# Antibody Fv variants against the phosphocarrier protein HPr

HPr is a small protein that relays phosphoryl groups in bacterial sugar uptake. The site considered here spans a helical face with exposed hydrophobic side chains and a neighbouring stretch of strands and loops rich in lysine and glutamate.

Target sequence: MASKTITMTNPTGLHTRPGGVFVAKAKEFESKVEVENEGKKVNGKSLLKLLSIGIKNGSEVTVHAEGPDADQAVEVLGELLATIRD

The binder is an antibody Fv, with starting sequences: VH: EVQLVQSGAEVKKPGASVKVSCKASGYNFAFLNIHWVRQAPGQGLEWIGGIFPLLGLPKYRQKFQGRVTMTADTSTSTVYMELSSLRSEDTAVYYCARPGDDDDYYYSLDVPAVWGQGTLVTVSS VL: DVQVTQSPSSLSASVGDRVTITCRSSQSVLNWSGTNLLSWYLHKPGKAPQLLIYEASNRASGVPDRFSGSGSGTDFTLTISSLQPEDFATYYCMQNLRNKLTFGQGTKVEIK

The predicted pose of the binder on its target:
């Protein structure tokens, strides 16, 4: 089990297109991936679920992973969230 | 309640190309992969590839790499599969398909569950 | 690459018979969390394929109880407990480990 917390800096938050980029990348990992915002934790490989938790500019977002590549998953996906732009 | 509607049958000559469309309705088109699967006469099912429509990101079976192009038009909720350099062996029914809506996303997101009606492509001289 | 092979290639059966079809994969399709990435489909000429079983043993929505799936790792079985007239069709197993889909060669179930 691994996790990484980041601050969302994309001015528009994590909306449809950057959310799709995140999901596409998350699906490359064998590990289970979950994304947490404001106590809501959802499947990080589901775009519909990911959009449902309201990640905005300034949100403290945690990526959780469990599996054989979990450490790499949280590092890569956390960095992606921290740096992603429209 | 048909959610995937494909374009009509095509007759092509060897060496030509064919472009089959698959129009989606009744779900979040851009959020789910669309797979393409074919069946030649007397043969089994064969996966060709798929596409993530939101980003237009295709994945092709290696056998078809270089001959197939998949695209998506989110404004019309339509995916396309184009197969070039057609041969008689490409005569088949071509299906588009998507995963189920109400799955436990983690493991069944990419299992084809909802299918189009199929498109017969006939390649003959 | 993962190959899946079905047995038998065809069979003849009567309404009411118990039918079993096997699928063997060239490597385990069990993922790290213990889920088997193995599905079963029914296909009739002129119709779209129909998903019957996913994750080795889960029936898809609307699939009758007479269809059941079992097995783990490399060896899987589809069972039809009492064959009905509408069950004469070709059946396929499919694996999707690492987002690559491979179908078995099919098993044709014909009326005796």

All structures and binding outcomes here are computed predictions, not measurements. Numbering runs sequentially along each chain and follows no antibody scheme.

In the starting design, heavy-chain Phe31, Phe52, Leu54 and Leu55 lie against the target's helices. Heavy-chain Tyr106 and light-chain Trp32 and Arg98 meet the region around target Glu30 to Lys32. Each round makes one replacement in the running best, which at first is this design.

## Round 1: heavy-chain Y105A

For heavy-chain Y105A, the predicted binding verdict is unfavorable. Tyr105, in the binder's CDR-H3 loop, only grazes target Asn43, yet the alanine variant cannot be placed on the target with confidence. So slight a contact does not explain the loss, though the ring may help support the loop's shape. Tyrosine stays.

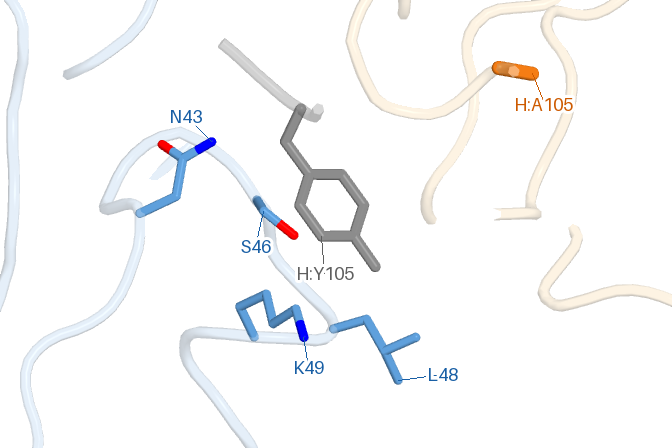
Heavy-chain Y105A overlaid on the earlier pose, with the old side chain in gray, the new one in orange, and target Asn43, Ser46, Leu48 and Lys49 in blue. The close-ups each come from a single predicted structure, whose polar contacts are dashed; the text goes by what most predictions agree on, which may be fewer bonds.

## Round 2: heavy-chain Y106L

Once heavy-chain Y106L is made, the binder is expected to grip the target more loosely than the running best does. This CDR-H3 tyrosine rests against target Ser31, Lys32 and Lys45 and hydrogen-bonds to the Lys32 backbone. With leucine, no reliable binding arrangement emerges. A purely hydrocarbon side chain probably has little to offer such a polar, positively charged patch, and the replacement is dropped.

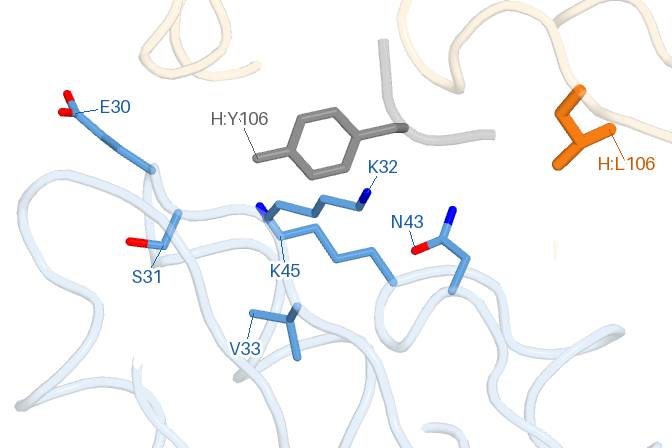
Heavy-chain Y106L overlaid on the earlier pose, near target Ser31, Lys32 and Lys45.

## Round 3: light-chain W32Q

The light-chain W32Q variant is predicted to bind far less tightly than the running best. The CDR-L1 tryptophan covers target Ser31, Lys32, Glu66, Gly67 and Pro68 and hydrogen-bonds to the backbone of target Glu30. Glutamine leaves the binder's position uncertain. It can also donate a hydrogen bond, so the missing feature is probably the broad, flat indole ring. Tryptophan is retained.

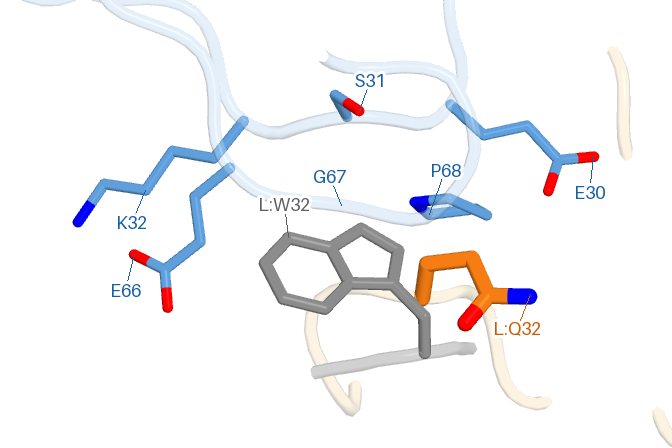
Light-chain W32Q beside target Glu30 to Lys32 and Glu66 to Pro68.

## Round 4: heavy-chain L55I

In this model, heavy-chain L55I appears to leave the binder worse at binding the target. The CDR-H2 leucine sits against Arg17 and Val21 on a target helix, whereas the isoleucine variant finds no dependable placement. The two side chains match in size and are similarly hydrophobic, which suggests that branching close to the backbone fits poorly here. Leucine stays.

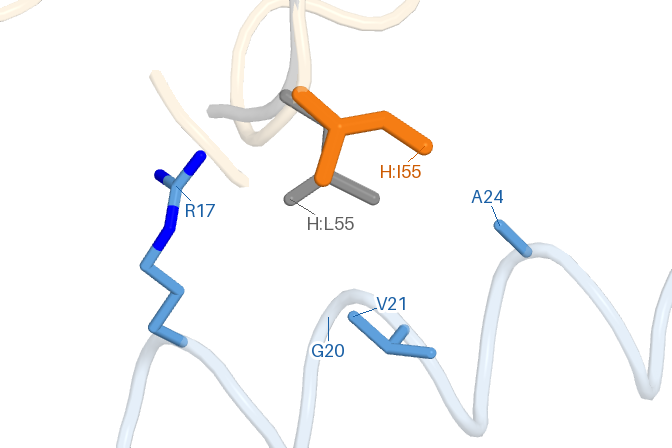
Heavy-chain L55I overlaid on the earlier pose, with target Arg17, Gly20, Val21 and Ala24.

## Round 5: heavy-chain L55D

If the binder undergoes heavy-chain L55D, its complex with the target is predicted to form far less readily. Aspartate could in principle pair with target Arg17, but no trustworthy complex results. Leucine probably uses the hydrocarbon stem of that arginine, together with target Val21, as a greasy surface where a charge would be costly to bury. The running best is unchanged.

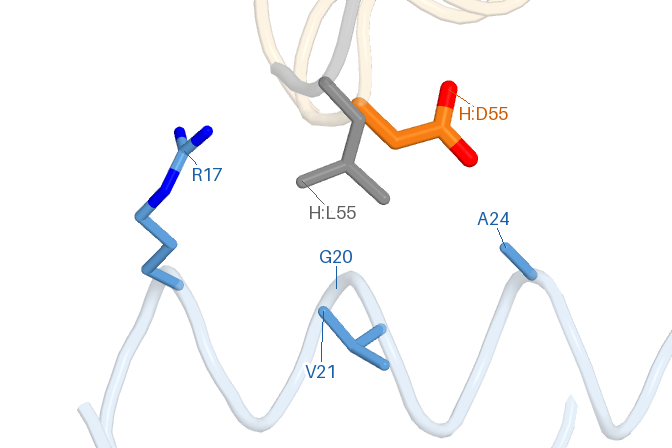
Heavy-chain L55D overlaid on the earlier pose, with target Arg17, Gly20, Val21 and Ala24.

## Round 6: heavy-chain Y106E

For heavy-chain Y106E, the computed binding verdict is favorable. Glutamate gives up the tyrosine's contacts with target Ser31 and Lys45 and its hydrogen bond to the target backbone. It still lies against target Lys32, however, and now forms a salt bridge with it. Given the result with leucine, the gain probably comes from complementary charge and not simply from removing the ring. Y106E is carried forward.

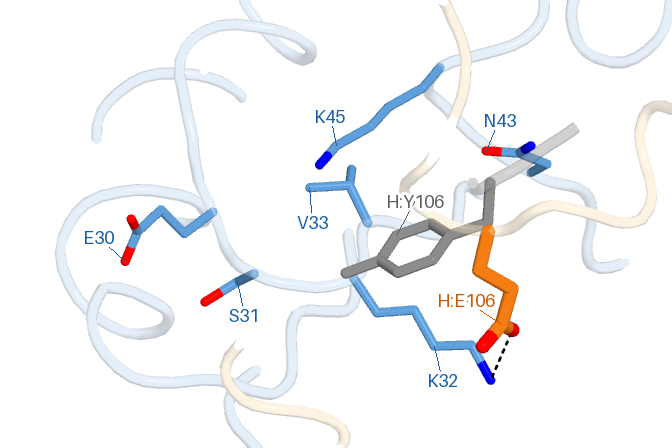
Heavy-chain Y106E near target Ser31, Lys32 and Lys45.

## Round 7: light-chain W32H

With light-chain W32H in place, the modelled grip is looser than that of the running best. Histidine keeps contact with target Gly67 and Pro68, but loses target Lys32 and Glu66 and the hydrogen bond to the Glu30 backbone. The setback is milder than with glutamine, consistent with a small aromatic ring doing part of the indole's job. Tryptophan stays.

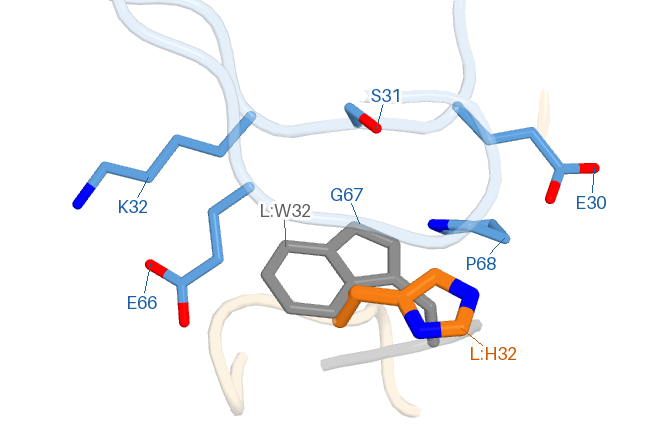
Light-chain W32H with target Glu30, Lys32, Glu66, Gly67 and Pro68.

## Round 8: light-chain R98M

The light-chain R98M variant is expected to bind much less tightly than the running best. This CDR-L3 arginine forms a salt bridge with target Glu30 in the starting design, but has no persistent contact in the running best. Methionine nevertheless leaves the complex poorly defined. Direct contacts do not account for this, though lost attraction to the nearby glutamate may contribute. Arginine is kept.

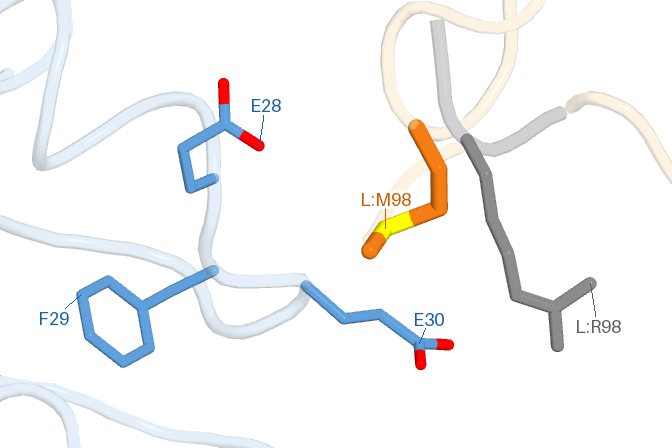
Light-chain R98M near target Glu28, Phe29 and Glu30.

## Round 9: heavy-chain Y107D

As modelled, heavy-chain Y107D leaves the binder no better or worse at binding. The CDR-H3 tyrosine leans on target Lys32, while aspartate makes no lasting contact. Elsewhere, heavy-chain Phe52 loses touch with target Ala24, and light-chain Trp32 loses its hydrogen bond to target Glu30. These particular contacts seem dispensable in this setting, but the replacement is not adopted.

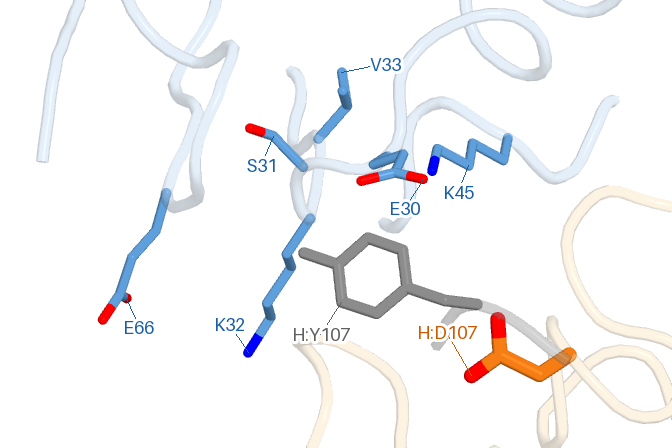
Heavy-chain Y107D with target Glu30, Lys32, Lys45 and Glu66.

## Round 10: heavy-chain F31I

After heavy-chain F31I, the complex is predicted to form far less readily. The CDR-H1 phenylalanine nestles among target Thr16, Leu47, Leu48 and Leu51, a largely hydrophobic patch. The isoleucine variant has no convincing bound position. Hydrophobicity alone appears insufficient, perhaps because a shorter, branched side chain cannot span the patch as the ring does. Phenylalanine stays.

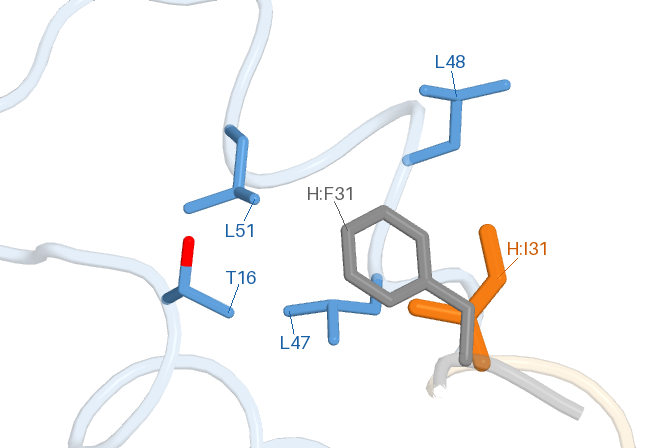
Heavy-chain F31I overlaid on the earlier pose, with target Thr16, Leu47, Leu48 and Leu51.

## Round 11: heavy-chain Y107W

For heavy-chain Y107W, the predicted binding verdict is neutral. Tryptophan rests on target Lys32 just as tyrosine does, and its larger ring finds no additional partner. Extra aromatic surface seems to bring little here, so the running best keeps tyrosine.

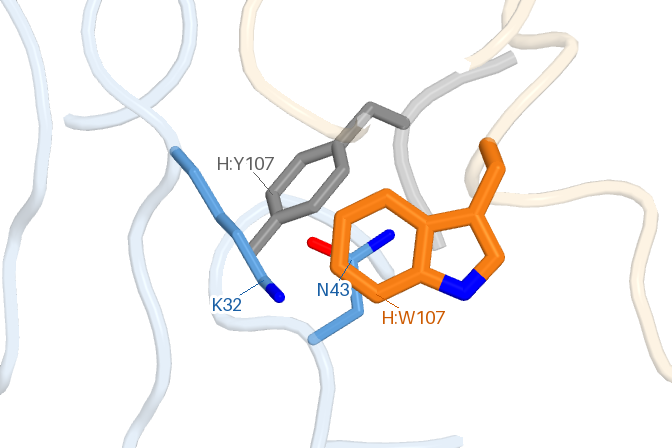
Heavy-chain Y107W near target Lys32 and Asn43, with the old binder overlaid on the new pose.

## Round 12: heavy-chain L55V

Once heavy-chain L55V is made, the binder is expected to hold the target far more loosely than the running best does. Leucine's contacts with target Arg17 and Val21 give way to an uncertain complex. Valine branches early, like isoleucine, and is also a carbon shorter, which may explain its larger penalty. Leucine is kept, apparently offering both suitable reach and suitable shape.

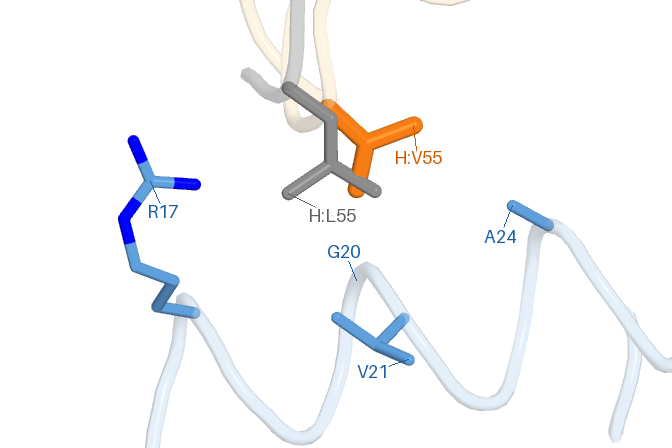
Heavy-chain L55V overlaid on the earlier pose, with target Arg17, Gly20, Val21 and Ala24.

## Round 13: heavy-chain N28L

The heavy-chain N28L variant is predicted to bind far less tightly than the running best. This CDR-H1 asparagine merely brushes target Leu48. Although leucine offers that residue a hydrophobic partner, the variant cannot be positioned reliably. The contacts leave this unexplained; asparagine may help shape the loop that presents heavy-chain Phe31. The replacement is dropped.

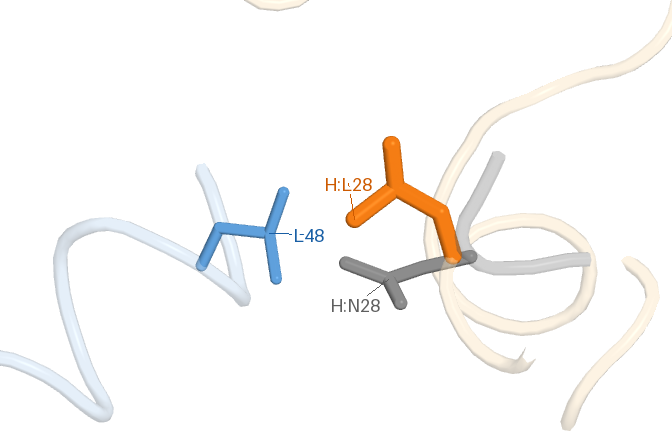
Heavy-chain N28L beside target Leu48.

## Round 14: heavy-chain N33D

In this model, heavy-chain N33D appears to make the binder better at binding the target. The CDR-H1 asparagine makes only marginal contact with target Lys27, whereas aspartate forms a salt bridge with it. The two side chains have nearly the same shape, so the charge pair probably comes with little disturbance to packing. N33D joins Y106E in the running best.

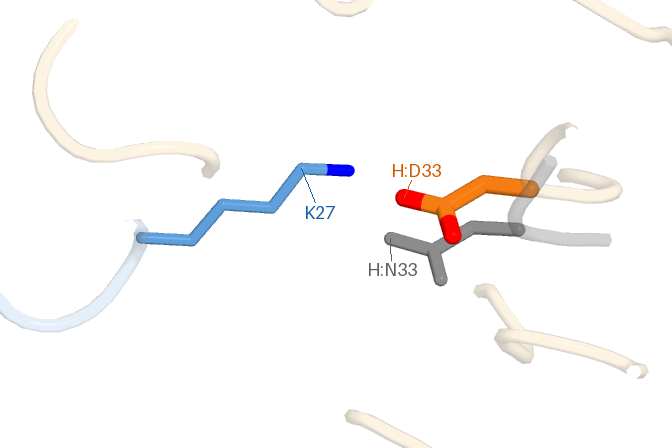
Heavy-chain N33D beside target Lys27.

## Round 15: heavy-chain Y107T

If the binder undergoes heavy-chain Y107T, the complex is expected to form about as readily as before. In the current running best the tyrosine has no consistent target contact, and threonine makes none either. Together with the aspartate and tryptophan results, this points to a tolerant position. Tyrosine stays.

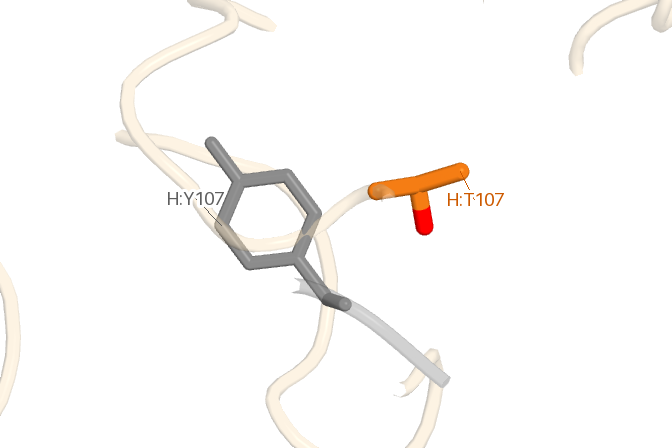
Heavy-chain Y107T, with the old binder overlaid on the new pose and no target residue close enough to draw.

## Round 16: heavy-chain D103T

For heavy-chain D103T, the computed binding verdict is neutral. This CDR-H3 aspartate has no stable partner in the running best. Threonine just reaches target Lys49, and neighbouring heavy-chain Asp104 gains a salt bridge to that lysine. The new pairing may only offset the removal of a negative charge, so an added salt bridge need not mean a better design. Aspartate is retained.

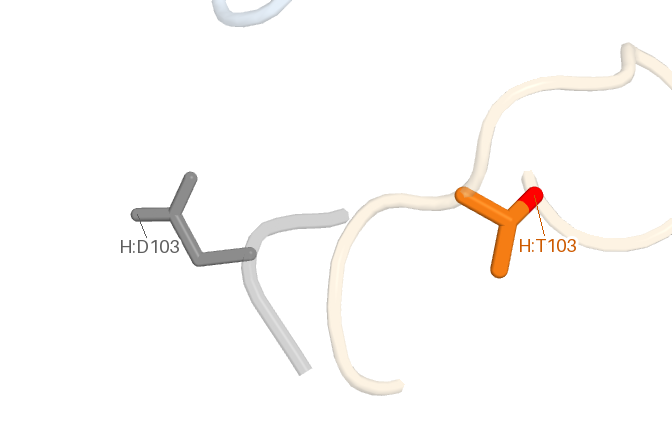
Heavy-chain D103T, with the old binder overlaid on the new pose and no target residue close enough to draw.

## Round 17: heavy-chain F52Y

With heavy-chain F52Y, the predicted grip is looser than that of the running best. Either ring at this CDR-H2 position lies on target Gly20 and Ala24. With tyrosine, however, heavy-chain Leu55 loses contact with target Arg17, and light-chain Asn99 loses a hydrogen bond to the backbone of target Lys27. Accommodating the hydroxyl against this close-fitting helix surface may shift the binder. Phenylalanine stays.

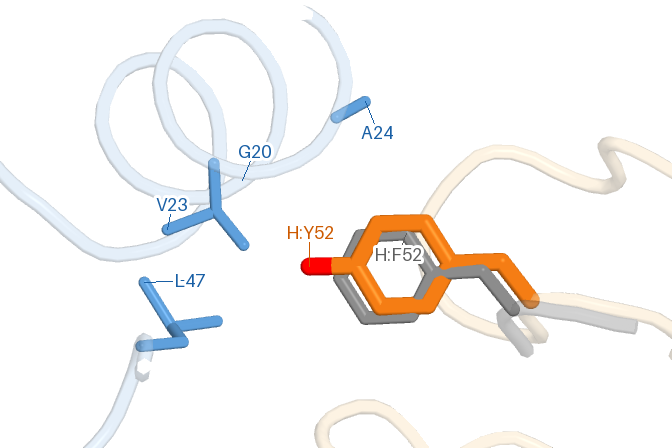
Heavy-chain F52Y with target Gly20, Val23, Ala24 and Leu47.

## Round 18: light-chain K100P

The light-chain K100P variant is predicted to bind more tightly than the running best. Neither residue at this CDR-L3 position keeps contact with the target. Light-chain Trp32 gains packing against target Glu30, while light-chain Asn99 loses its hydrogen bond to the backbone of target Lys27. The benefit is probably indirect: proline may stiffen the loop, or removing a positive charge may ease the approach to a lysine-rich site. K100P is carried forward.

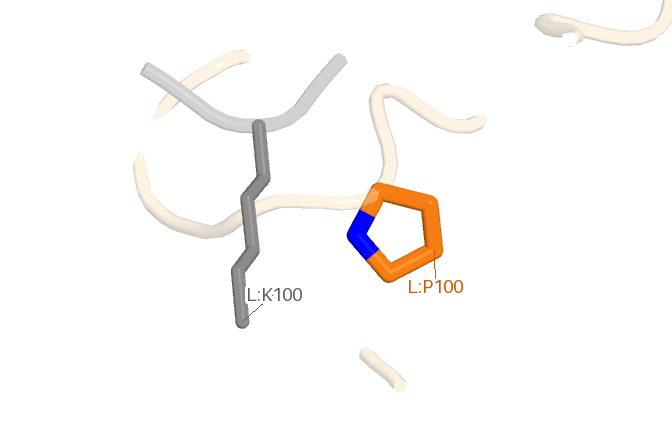
Light-chain K100P, with no target residue close enough to draw.

## The final design

The overall best combines heavy-chain N33D and Y106E with light-chain K100P. It is predicted to bind far better than the start, and its interface is modelled with confidence.

Final sequences: VH: EVQLVQSGAEVKKPGASVKVSCKASGYNFAFLDIHWVRQAPGQGLEWIGGIFPLLGLPKYRQKFQGRVTMTADTSTSTVYMELSSLRSEDTAVYYCARPGDDDDYEYSLDVPAVWGQGTLVTVSS VL: DVQVTQSPSSLSASVGDRVTITCRSSQSVLNWSGTNLLSWYLHKPGKAPQLLIYEASNRASGVPDRFSGSGSGTDFTLTISSLQPEDFATYYCMQNLRNPLTFGQGTKVEIK

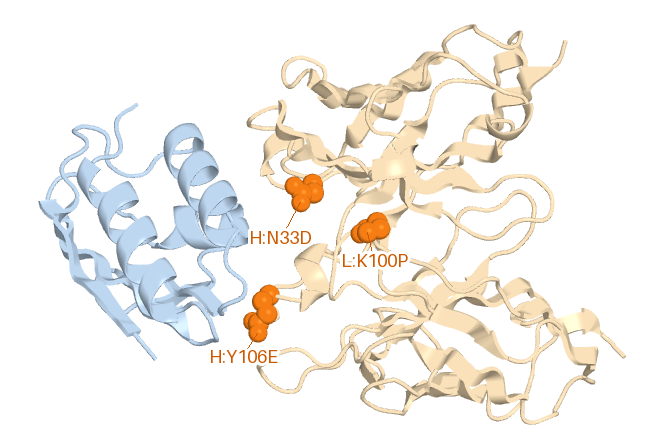
The whole final complex, with the target in pale blue, the binder in pale orange and the side chains that differ from the start as orange spheres.

## What this target wants from a binder

On the helical face, the predictions favor precisely shaped nonpolar side chains: heavy-chain Phe31 on the target's leucine patch, heavy-chain Phe52 over target Gly20 and Ala24, and heavy-chain Leu55 against target Val21. Heavy-chain Leu54 also touches target Thr16, though no alternative is tested. Across the target's loops, they favor the full indole of light-chain Trp32.

Around these contacts, they favor complementary charge, with heavy-chain Asp33 facing target Lys27 and light-chain Arg98 facing target Glu30. Glutamate is preferred at heavy-chain position 106, although its salt bridge to target Lys32 is not among the final design's contacts. Heavy-chain Asn28 and Tyr105 and light-chain Pro100 are favored despite little or no direct contact, while heavy-chain position 107 accepts varied side chains.

The predictions argue against early branching at heavy-chain positions 31 and 55, an acid at heavy-chain 55, a hydroxyl on heavy-chain Phe52, leucine at heavy-chain 28 or 106, shrinking light-chain Trp32, and removing the charge of light-chain Arg98.